The target is a Knr4/Smi1-like domain-containing protein from Pseudomonadota.

Target sequence: MTIERVKSILSPPSRPTDVPKNDDWQEIEARMGTLLPSDYKEFVNKYGTGRIANFLWIFNPFSRNENLNLETQLDRQRDVFADLESFGEVLPYKLFPKDGGIFPFAMTDNGDVLFWRTCGNPDQWSLVVNDARSPEWQEFALPFGEFLFELLSGRLVCVVFPRSFPGESLKFDTL

Starting minibinder: RRRRRDDYDDFLDPEEEYEEILELAEEALEEEDPVERAALWLEINRRYARYRNYFGYSYDGAFPRYR

In silico complex, binder last:
């Protein structure tokens, strides 16, 4: 899996922030108890922390900003879903690290959350999108890189995103 | 919001809680710092999850967001 198609429509920054050094992915994956999708890791390596199309933030486990950090977001979103379960909510998805559980990887400026479904090989993980406040989920049977390309090229629509997204300002702004 | 400050219990007035969540969402839309905006959305999402579960979906209306 690769992000070459994403790079063809979203220029990587010349000075990406919060990019990992050698072995850093091994340490993160050991702590999380799972490998991560190869295309996602390539994205983080090339882009670092930043905002896509003035709206979408891909979490980065190396981000110095806790609220944009993959590890911190995993813990915080897990707490949200644990609260829902404790109050008797019937959730359509289990939480990572439960088998096949969802794993948050992105957030929007409207507070929407994008999750992997951690079923099988990480390079084949599909994803779901929710505005984090309603019972409606949108599922996409696509890996990270393909999803991001289709989304940014306008071929795929997340119904909870603004109708104007991604618009004419397809850019990546480093943080 | 006219919730009494020294009055606490686990059973919040649903209209007051929903209005407080809406105020936070409006604040998040006005927040220019992306790190602070993400923190606001985390808090909103946490409070709304508790609200939704406790009171049901009857208060799920148009929620502030960029459109």
């Amino acid at each position: 899996m690769t992000i070459e198609r994403v790079k063809s429509i979203l220029s990587p920054p010349s000075r990406p922030t919060d990019v990992p050094k050698n072995d850093d992915w091994q340490e993160i994956e050991a702590r999380m108890g799972t490998l991560l999708p190869s295309d996602y890791k390539e994205f983080v390596n090339k882009y670092g922390t930043g905002r896509i199309a003035n709206f979408l933030w891909i979490f980065n486990p190396f981000s110095r900003n806790e609220n944009l950090n993959l590890e911190t977001q995993l813990d915080r979103q897990r707490d949200v879903f644990a609260d829902l379960e404790s109050f008797g909510e019937v959730l359509p998805y289990k939480l990572f690290p439960k088998d096949g559980g969802i794993f948050p990887f992105a957030m929007t400026d409207n507070g929407d959350v994008l999750f992997w479904r951690t079923c099988g090989n990480p390079d084949q993980w599909s994803l779901v999108v929710n505005d984090a406040r309603s019972p409606e989920w949108q599922e996409f049977a696509l890996p990270f890189g393909e999803f991001l390309f289709e989304l940014l090229s306008g071929r795929l629509v997340c119904v909870v995103f603004p109708r104007s997204f991604p618009g004419e300002s397809l850019k990546f702004d480093t943080l | 919001r006219r919730r009494r400050r020294d009055d606490y219990d686990d059973f919040l007035d649903p209209e007051e809680e929903y209005e407080e969540i809406l105020e936070l969402a409006e604040e998040a839309l006005e927040e220019e710092d992306p790190v602070e905006r993400a923190a606001l959305w985390l808090e909103i999402n946490r409070r709304y999850a508790r609200y939704r579960n406790y009171f049901g979906y009857s208060y799920d209306g148009a929620f502030p967001r960029y459109r």

Every structure and effect described here comes from a computer model's assessment of the interface, not from measurement.

## Mutant 1

The binder's Tyr57 hydrogen-bonds to the target's Glu89 and rests against its Pro135. Would I regret ordering glutamate in its place?

Probably: predicted binding is far worse, and no reliable complex emerges. The substitution removes a ring and puts an acid near Glu89, which may repel it. The starting design remains the parent, the best so far.

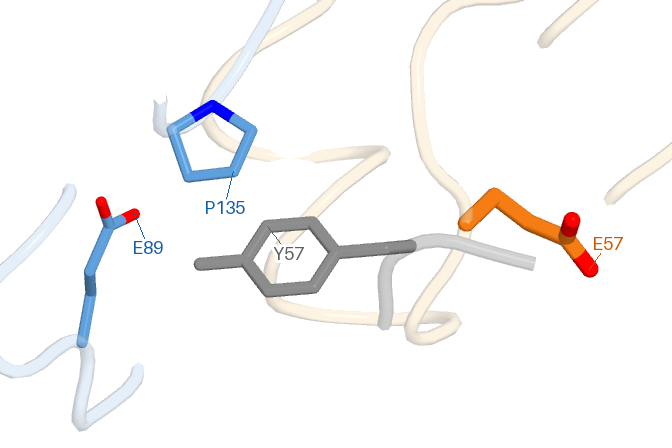
Glutamate (orange) in place of the binder's Tyr57 (gray), with the target's Glu89 and Pro135 (blue). Here and below, any dashes link polar atoms that lie close in one sampled model; only those that persist from model to model count as bonds in the text.

## Mutant 2

In the binder's second helix, Asn45 hydrogen-bonds to the target's Arg133 and Gly111 backbone, and Asn53 to its Phe87 backbone. Does threonine in place of Asn45, with aspartate in place of Asn53, outperform the parent?

No, it is predicted to fall far short, with no dependable pose. Both amides can donate hydrogen bonds; threonine has less reach and aspartate cannot donate. Either loss could be responsible.

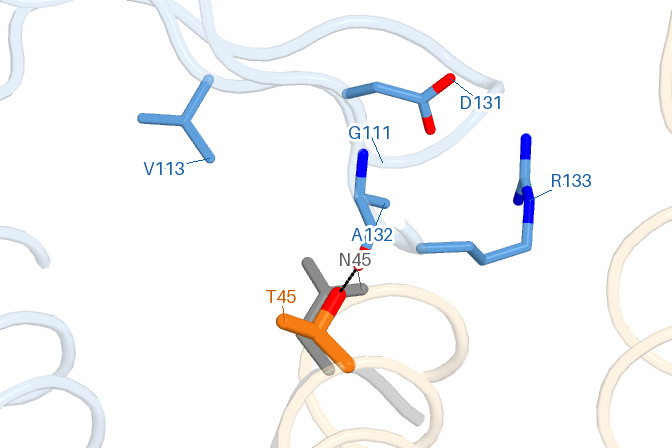
Threonine in place of Asn45, near the target's Gly111, Ala132 and Arg133.

## Mutant 3

The binder's Trp41 hydrogen-bonds to the target's Asp109 backbone and lies against Asn110, Gly111 and Arg133. Its Tyr66 touches Asp109 and Asn110. Would methionine in place of Trp41, with phenylalanine in place of Tyr66, hurt binding?

No, it is predicted to help, and this mutant becomes the parent. Met41 touches only Asn110, while Phe66 keeps a backbone bond to that residue. The binder shifts, bringing its Val35 onto the target's Trp57 and Leu68. Shedding bulk may allow a better fit, though neither substitution is tested alone.

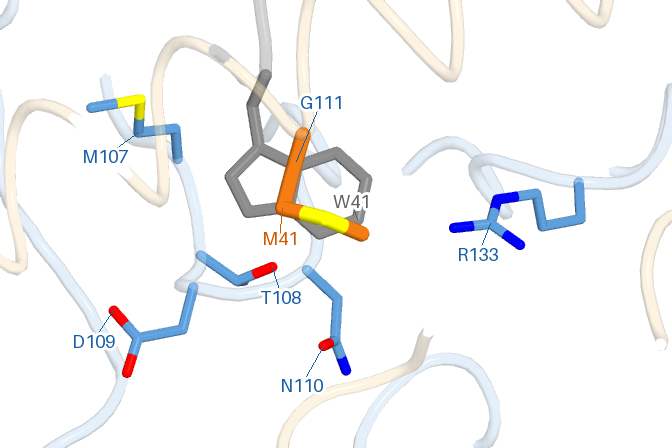
Methionine in place of Trp41, beside the target's Asp109, Asn110, Gly111 and Arg133.

## Mutant 4

Asp60, in the binder's third helix, only grazes the target's Arg133. Could serine in its place boost binding?

Yes, predicted binding improves, and Ser60 joins Met41 and Phe66 in the parent. Serine settles against Arg133, and the binder's Arg46 gains hydrogen bonds to the target's Gln73 and Gln77. A small neutral residue may fit here better than an acid that forms no salt bridge.

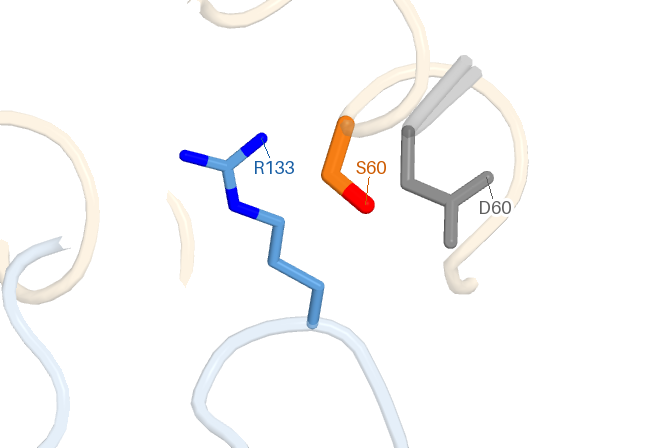
Serine in place of Asp60, with the target's Arg133.

## Mutant 5

Neither the binder's loop residue Leu12 nor its helical Glu43 touches the target consistently. Would I regret glutamate in place of Leu12 and aspartate in place of Glu43?

Probably, as predicted binding worsens. Neither newcomer makes steady contact, but the binder's Leu42 leaves the target's Met107. The effect seems indirect, perhaps because aspartate suits a helix less well than glutamate.

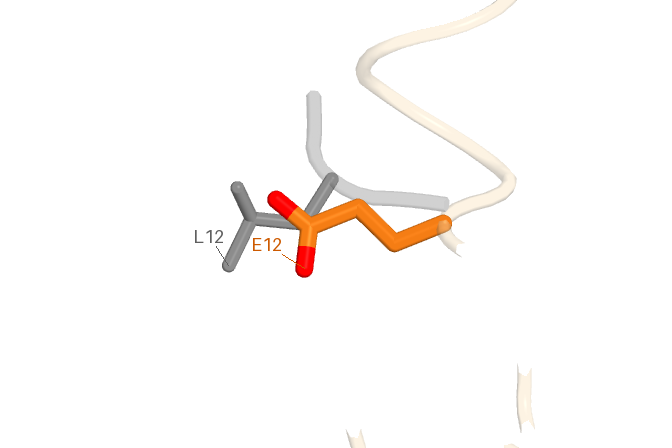
Glutamate in place of Leu12, with no target residue close enough to show.

## Mutant 6

The binder's Ala38 sits against the target's Met107, and its Arg52 forms a salt bridge with the target's Glu89. Does methionine in place of Ala38, with isoleucine in place of Arg52, beat the parent?

No, it fares far worse in the model. Met38 reaches the target's Trp57, Asn67 and Leu68 as well, but Ile52 cannot pair with Glu89. The lost salt bridge, crowding at position 38, or both may be to blame.

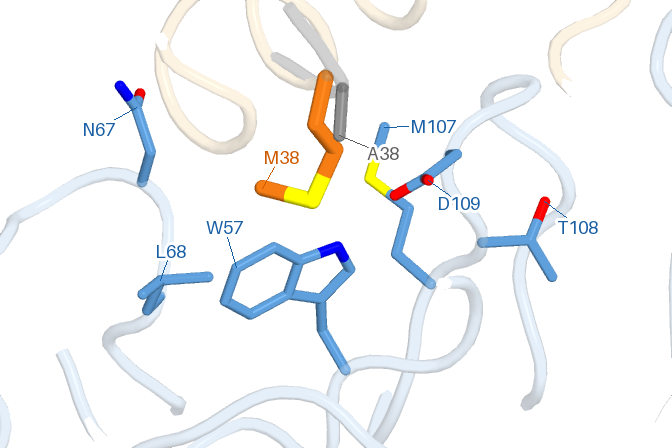
Methionine in place of Ala38, among the target's Trp57, Asn67, Leu68 and Met107.

## Mutant 7

The binder's Ala49 brushes the target's Leu84, while its Tyr54 has no consistent partner. Would asparagine in place of Ala49 and lysine in place of Tyr54 hurt?

Yes, they are predicted to. Asn49 bonds to the target's Ala132 backbone and Lys54 skims its Phe87, but the binder's Arg46 loses both glutamine bonds. Polar groups may be poorly suited to the greasy surface of Leu84 and Phe87.

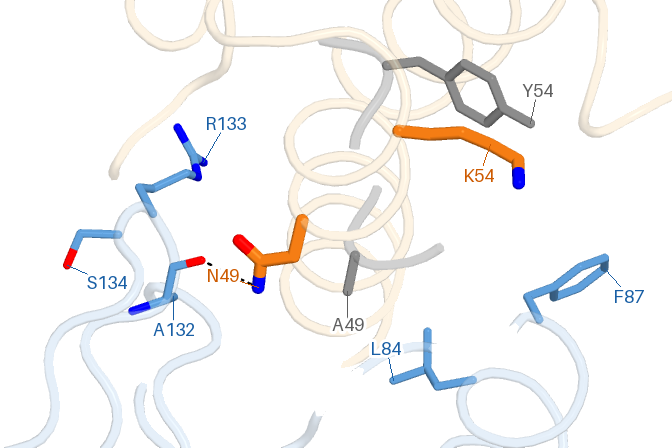
Asparagine in place of Ala49 and lysine in place of Tyr54, near the target's Leu84, Phe87 and Ala132.

## Mutant 8

The binder's Leu42 nestles against the target's Met107 and Gly111, and its Asn53 bonds to the Phe87 backbone. Could isoleucine in place of Leu42 and arginine in place of Asn53 strengthen binding?

No, they likely weaken it. Ile42 keeps the same partners, while Arg53 lies on Phe87 and bonds to the target's Gly88 backbone. The binder's Arg46 again loses its glutamine bonds, so either new shape may disturb how the helix sits.

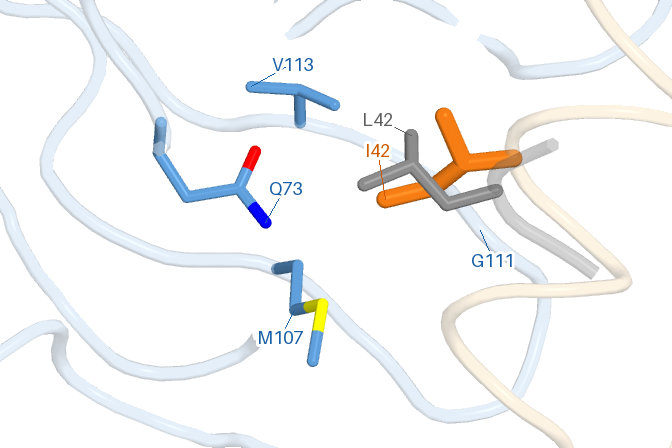
Isoleucine in place of Leu42, near the target's Met107, Gly111 and Val113.

## Mutant 9

Phe63, in the binder's final loop, hydrogen-bonds through its backbone to the target's Arg133. Is tyrosine in its place an order I'd regret?

Probably; modelled binding declines. Tyr63 keeps that bond and adds another, plus packing, with Arg133. Yet the binder's Arg46 lets go of the target's Gln73 and Gln77, suggesting that a local gain can cost contacts elsewhere.

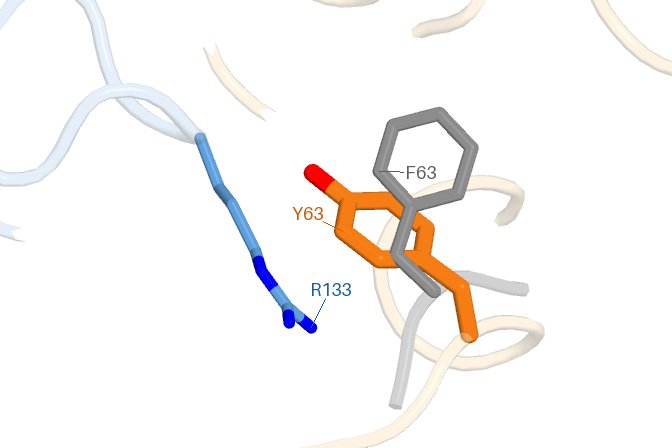
Tyrosine in place of Phe63, with the target's Arg133.

## Mutant 10

The binder's Leu42 contacts the target's Met107 and Gly111, and its Tyr57 now lies along the target's Arg133, Ser134 and Pro135. Does glutamate in place of Leu42, with phenylalanine in place of Tyr57, outperform the parent?

No, the prediction is far poorer, and the model finds no convincing arrangement. Burying a charge against Met107 is a plausible cause, although the missing tyrosine hydroxyl may contribute.

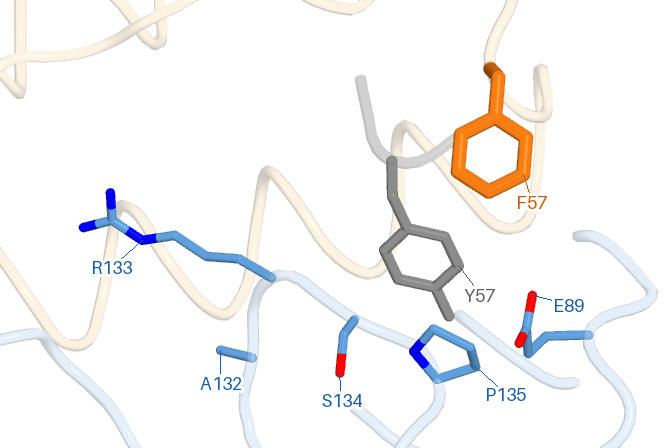
Phenylalanine in place of Tyr57, laid onto the parent's pose near the target's Glu89, Arg133 and Pro135.

## Mutant 11

The binder's Asn45 now bonds to the backbone of the target's Asn110 and Gly111 and touches Ala132. Would proline in its place hurt?

Yes, predicted binding drops sharply. Pro45 retains the Ala132 contact but neither hydrogen bond, and proline tends to distort helices. Together with the earlier threonine mutant, this suggests that the amide matters.

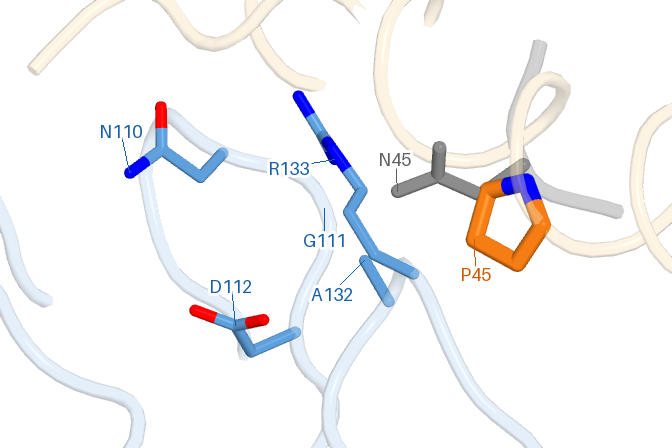
Proline in place of Asn45, near the target's Asn110, Gly111 and Ala132.

## Mutant 12

The binder's Tyr51 grazes the target's Phe87. Its terminal Arg67 bonds to the target's Ala53, Ser164 and Pro166 and lies against Phe55, Pro162 and Phe165. Could methionine in place of Tyr51 and alanine in place of Arg67 boost binding?

No, a decrease is expected. Met51 finds no steady partner, and Ala67 keeps only a backbone bond to Ser164. Losing arginine's long reach and hydrogen-bond donors is the likelier cause, though the substitutions are not separated.

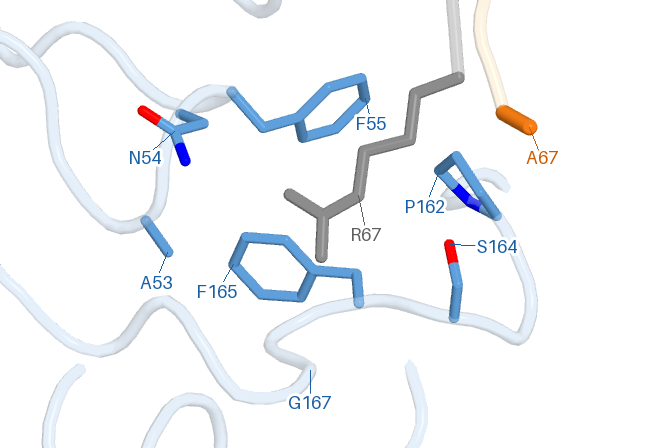
Alanine in place of Arg67, near the target's Ala53, Phe55, Pro162, Ser164 and Phe165.

## Mutant 13

The binder's Tyr57 covers the target's Arg133 to Pro135, and its Phe66 makes a backbone bond to Asn110. Would I regret glutamate in place of Tyr57 plus valine in place of Phe66?

Probably, since predicted binding falls. Val66 preserves the bond and touches the target's Asp109, but Glu57 makes no lasting contact. The missing ring may explain this, as glutamate alone also set back the starting design.

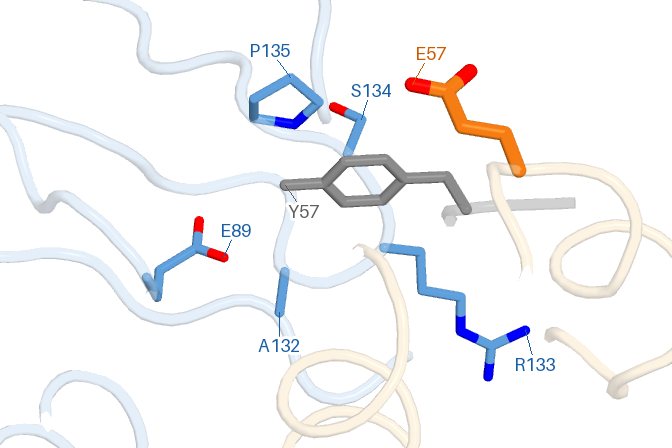
Glutamate in place of Tyr57, near the target's Glu89, Arg133, Ser134 and Pro135.

## Mutant 14

The backbone of the binder's Pro64 hydrogen-bonds to the target's Arg133. Does arginine in place of Pro64 improve on the parent?

No, it is predicted to be far weaker. Arg64 has no stable contact, and the binder's neighboring Phe63 loses its Arg133 bond too. Proline's rigidity probably shapes this loop, and a new positive charge may also repel Arg133.

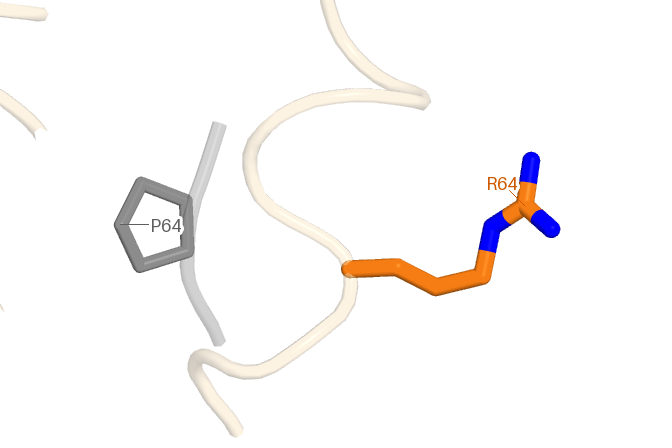
Arginine in place of Pro64, with the parent laid onto the new pose and no target residue close enough to show.

## Mutant 15

The binder's Phe66 holds the target's Asn110 through a backbone bond. Would methionine in its place hurt?

Yes, according to the model. Met66 only skims Asp109 and Asn110, and the binder's Arg67 slips from the target's Ala53 and Pro162. A flexible side chain may position the tail less well than a ring.

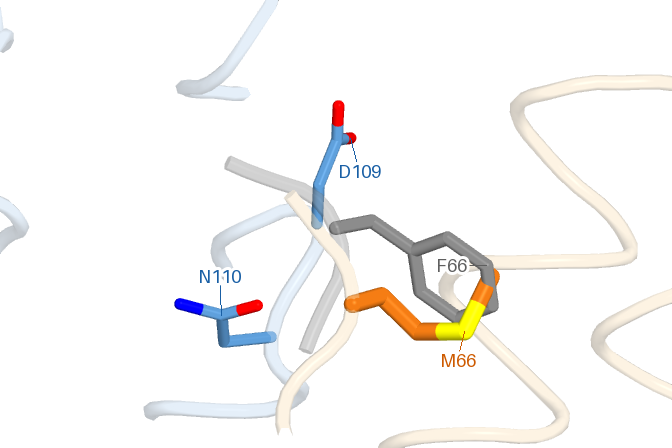
Methionine in place of Phe66, beside the target's Asp109 and Asn110.

## Mutant 16

The binder's Val35 rests on the target's Trp57 and Leu68, and its Leu42 on Met107 and Gly111. Could proline in place of Val35 and tyrosine in place of Leu42 boost binding?

No, predicted binding falls steeply. Pro35 adds the target's Asn65 and Leu175, and Tyr42 bonds to its Gln77 while touching Met107 and Val113. However, the binder's Ala38 leaves Met107 and its Arg46 loses both glutamines. The large ring may displace the helix, though proline could share the blame.

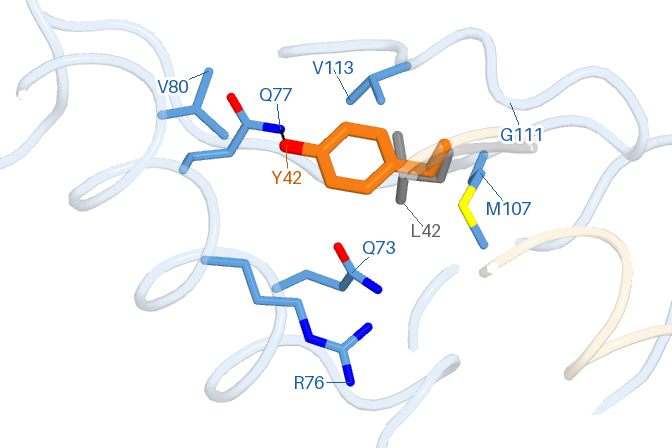
Tyrosine in place of Leu42, near the target's Gln77, Met107 and Val113.

## Mutant 17

The binder's Tyr57 and Ser60 both lean on the target's Arg133. Would I regret leucine in place of Tyr57 and glutamate in place of Ser60?

Probably; binding is predicted to suffer. Neither replacement stays in contact, despite glutamate's charge being opposite to arginine's. This fits a preference for a ring at 57 and a small neutral residue at 60, without isolating either.

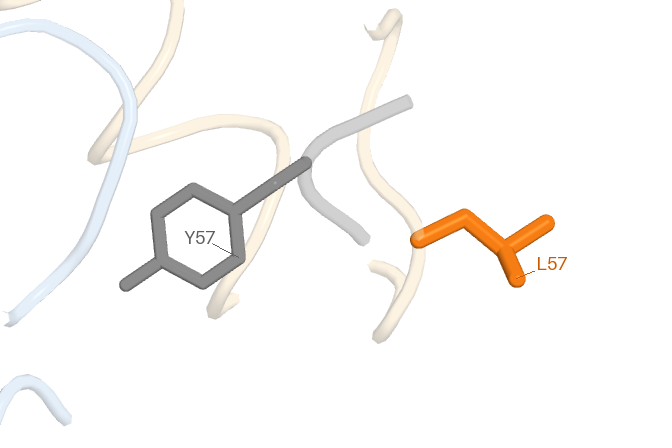
Leucine in place of Tyr57, with the parent laid onto the new pose and no target residue close enough to show.

## Mutant 18

The binder's Ala49 makes only glancing contact with the target's Leu84. Does methionine in its place outperform the parent?

No, predicted performance is on par, so the parent stays. Met49 fits against Leu84 and Ala132, but the binder's Phe11 leaves the target's Phe87 and its Arg50 leaves Asp83. These gains and losses may cancel.

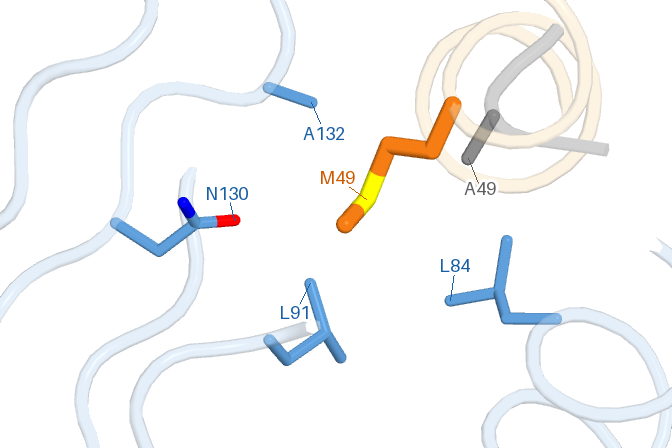
Methionine in place of Ala49, near the target's Leu84 and Ala132.

## What the predictions favor

The best design is mutant 4, carrying Met41, Ser60 and Phe66. It is predicted to bind far better than the start, with a confidently modelled interface.

Final sequence: RRRRRDDYDDFLDPEEEYEEILELAEEALEEEDPVERAALMLEINRRYARYRNYFGYSYSGAFPRFR

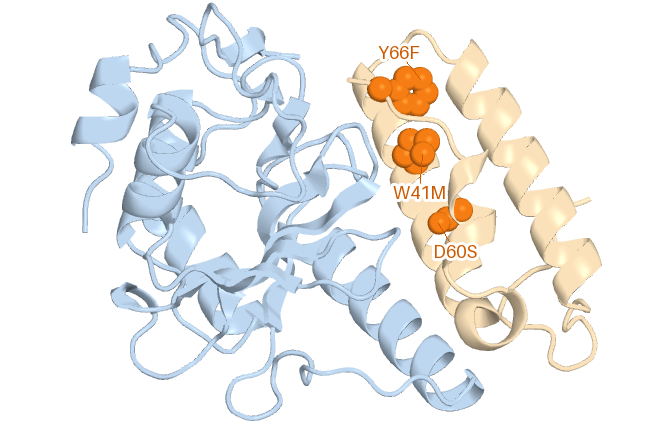
The final complex, with the target pale blue, the binder pale orange and the substituted side chains as orange spheres.

Along the binder's second helix, the predictions favor modest nonpolar side chains: Val35 on the target's Trp57 and Leu68, Ala38 and Leu42 on Met107, and Met41 by Asn110. Polar anchors follow, with Asn45 bonding to the target's Asn110 and Gly111 backbone, Arg46 to Gln73 and Gln77, Arg52 to Glu89, and Asn53 to the Phe87 backbone. Position 49 tolerates alanine or methionine.

Around the target's Arg133, they favor the binder's Tyr57, a small neutral Ser60, and backbone bonds from Phe63 and Pro64. In the tail, Phe66 holds the target's Asn110, and the long Arg67 reaches its Phe55 and Phe165.

They argue against an acid at binder positions 57 or 60, proline at 45, and replacing Pro64 with arginine. Paired substitutions add more tentative warnings against charge or bulk at 42 and against removing Arg52 or Arg67. Extra local contacts are no guarantee of better predicted binding, especially when the binder's Arg46 loses its hold on the target's glutamines.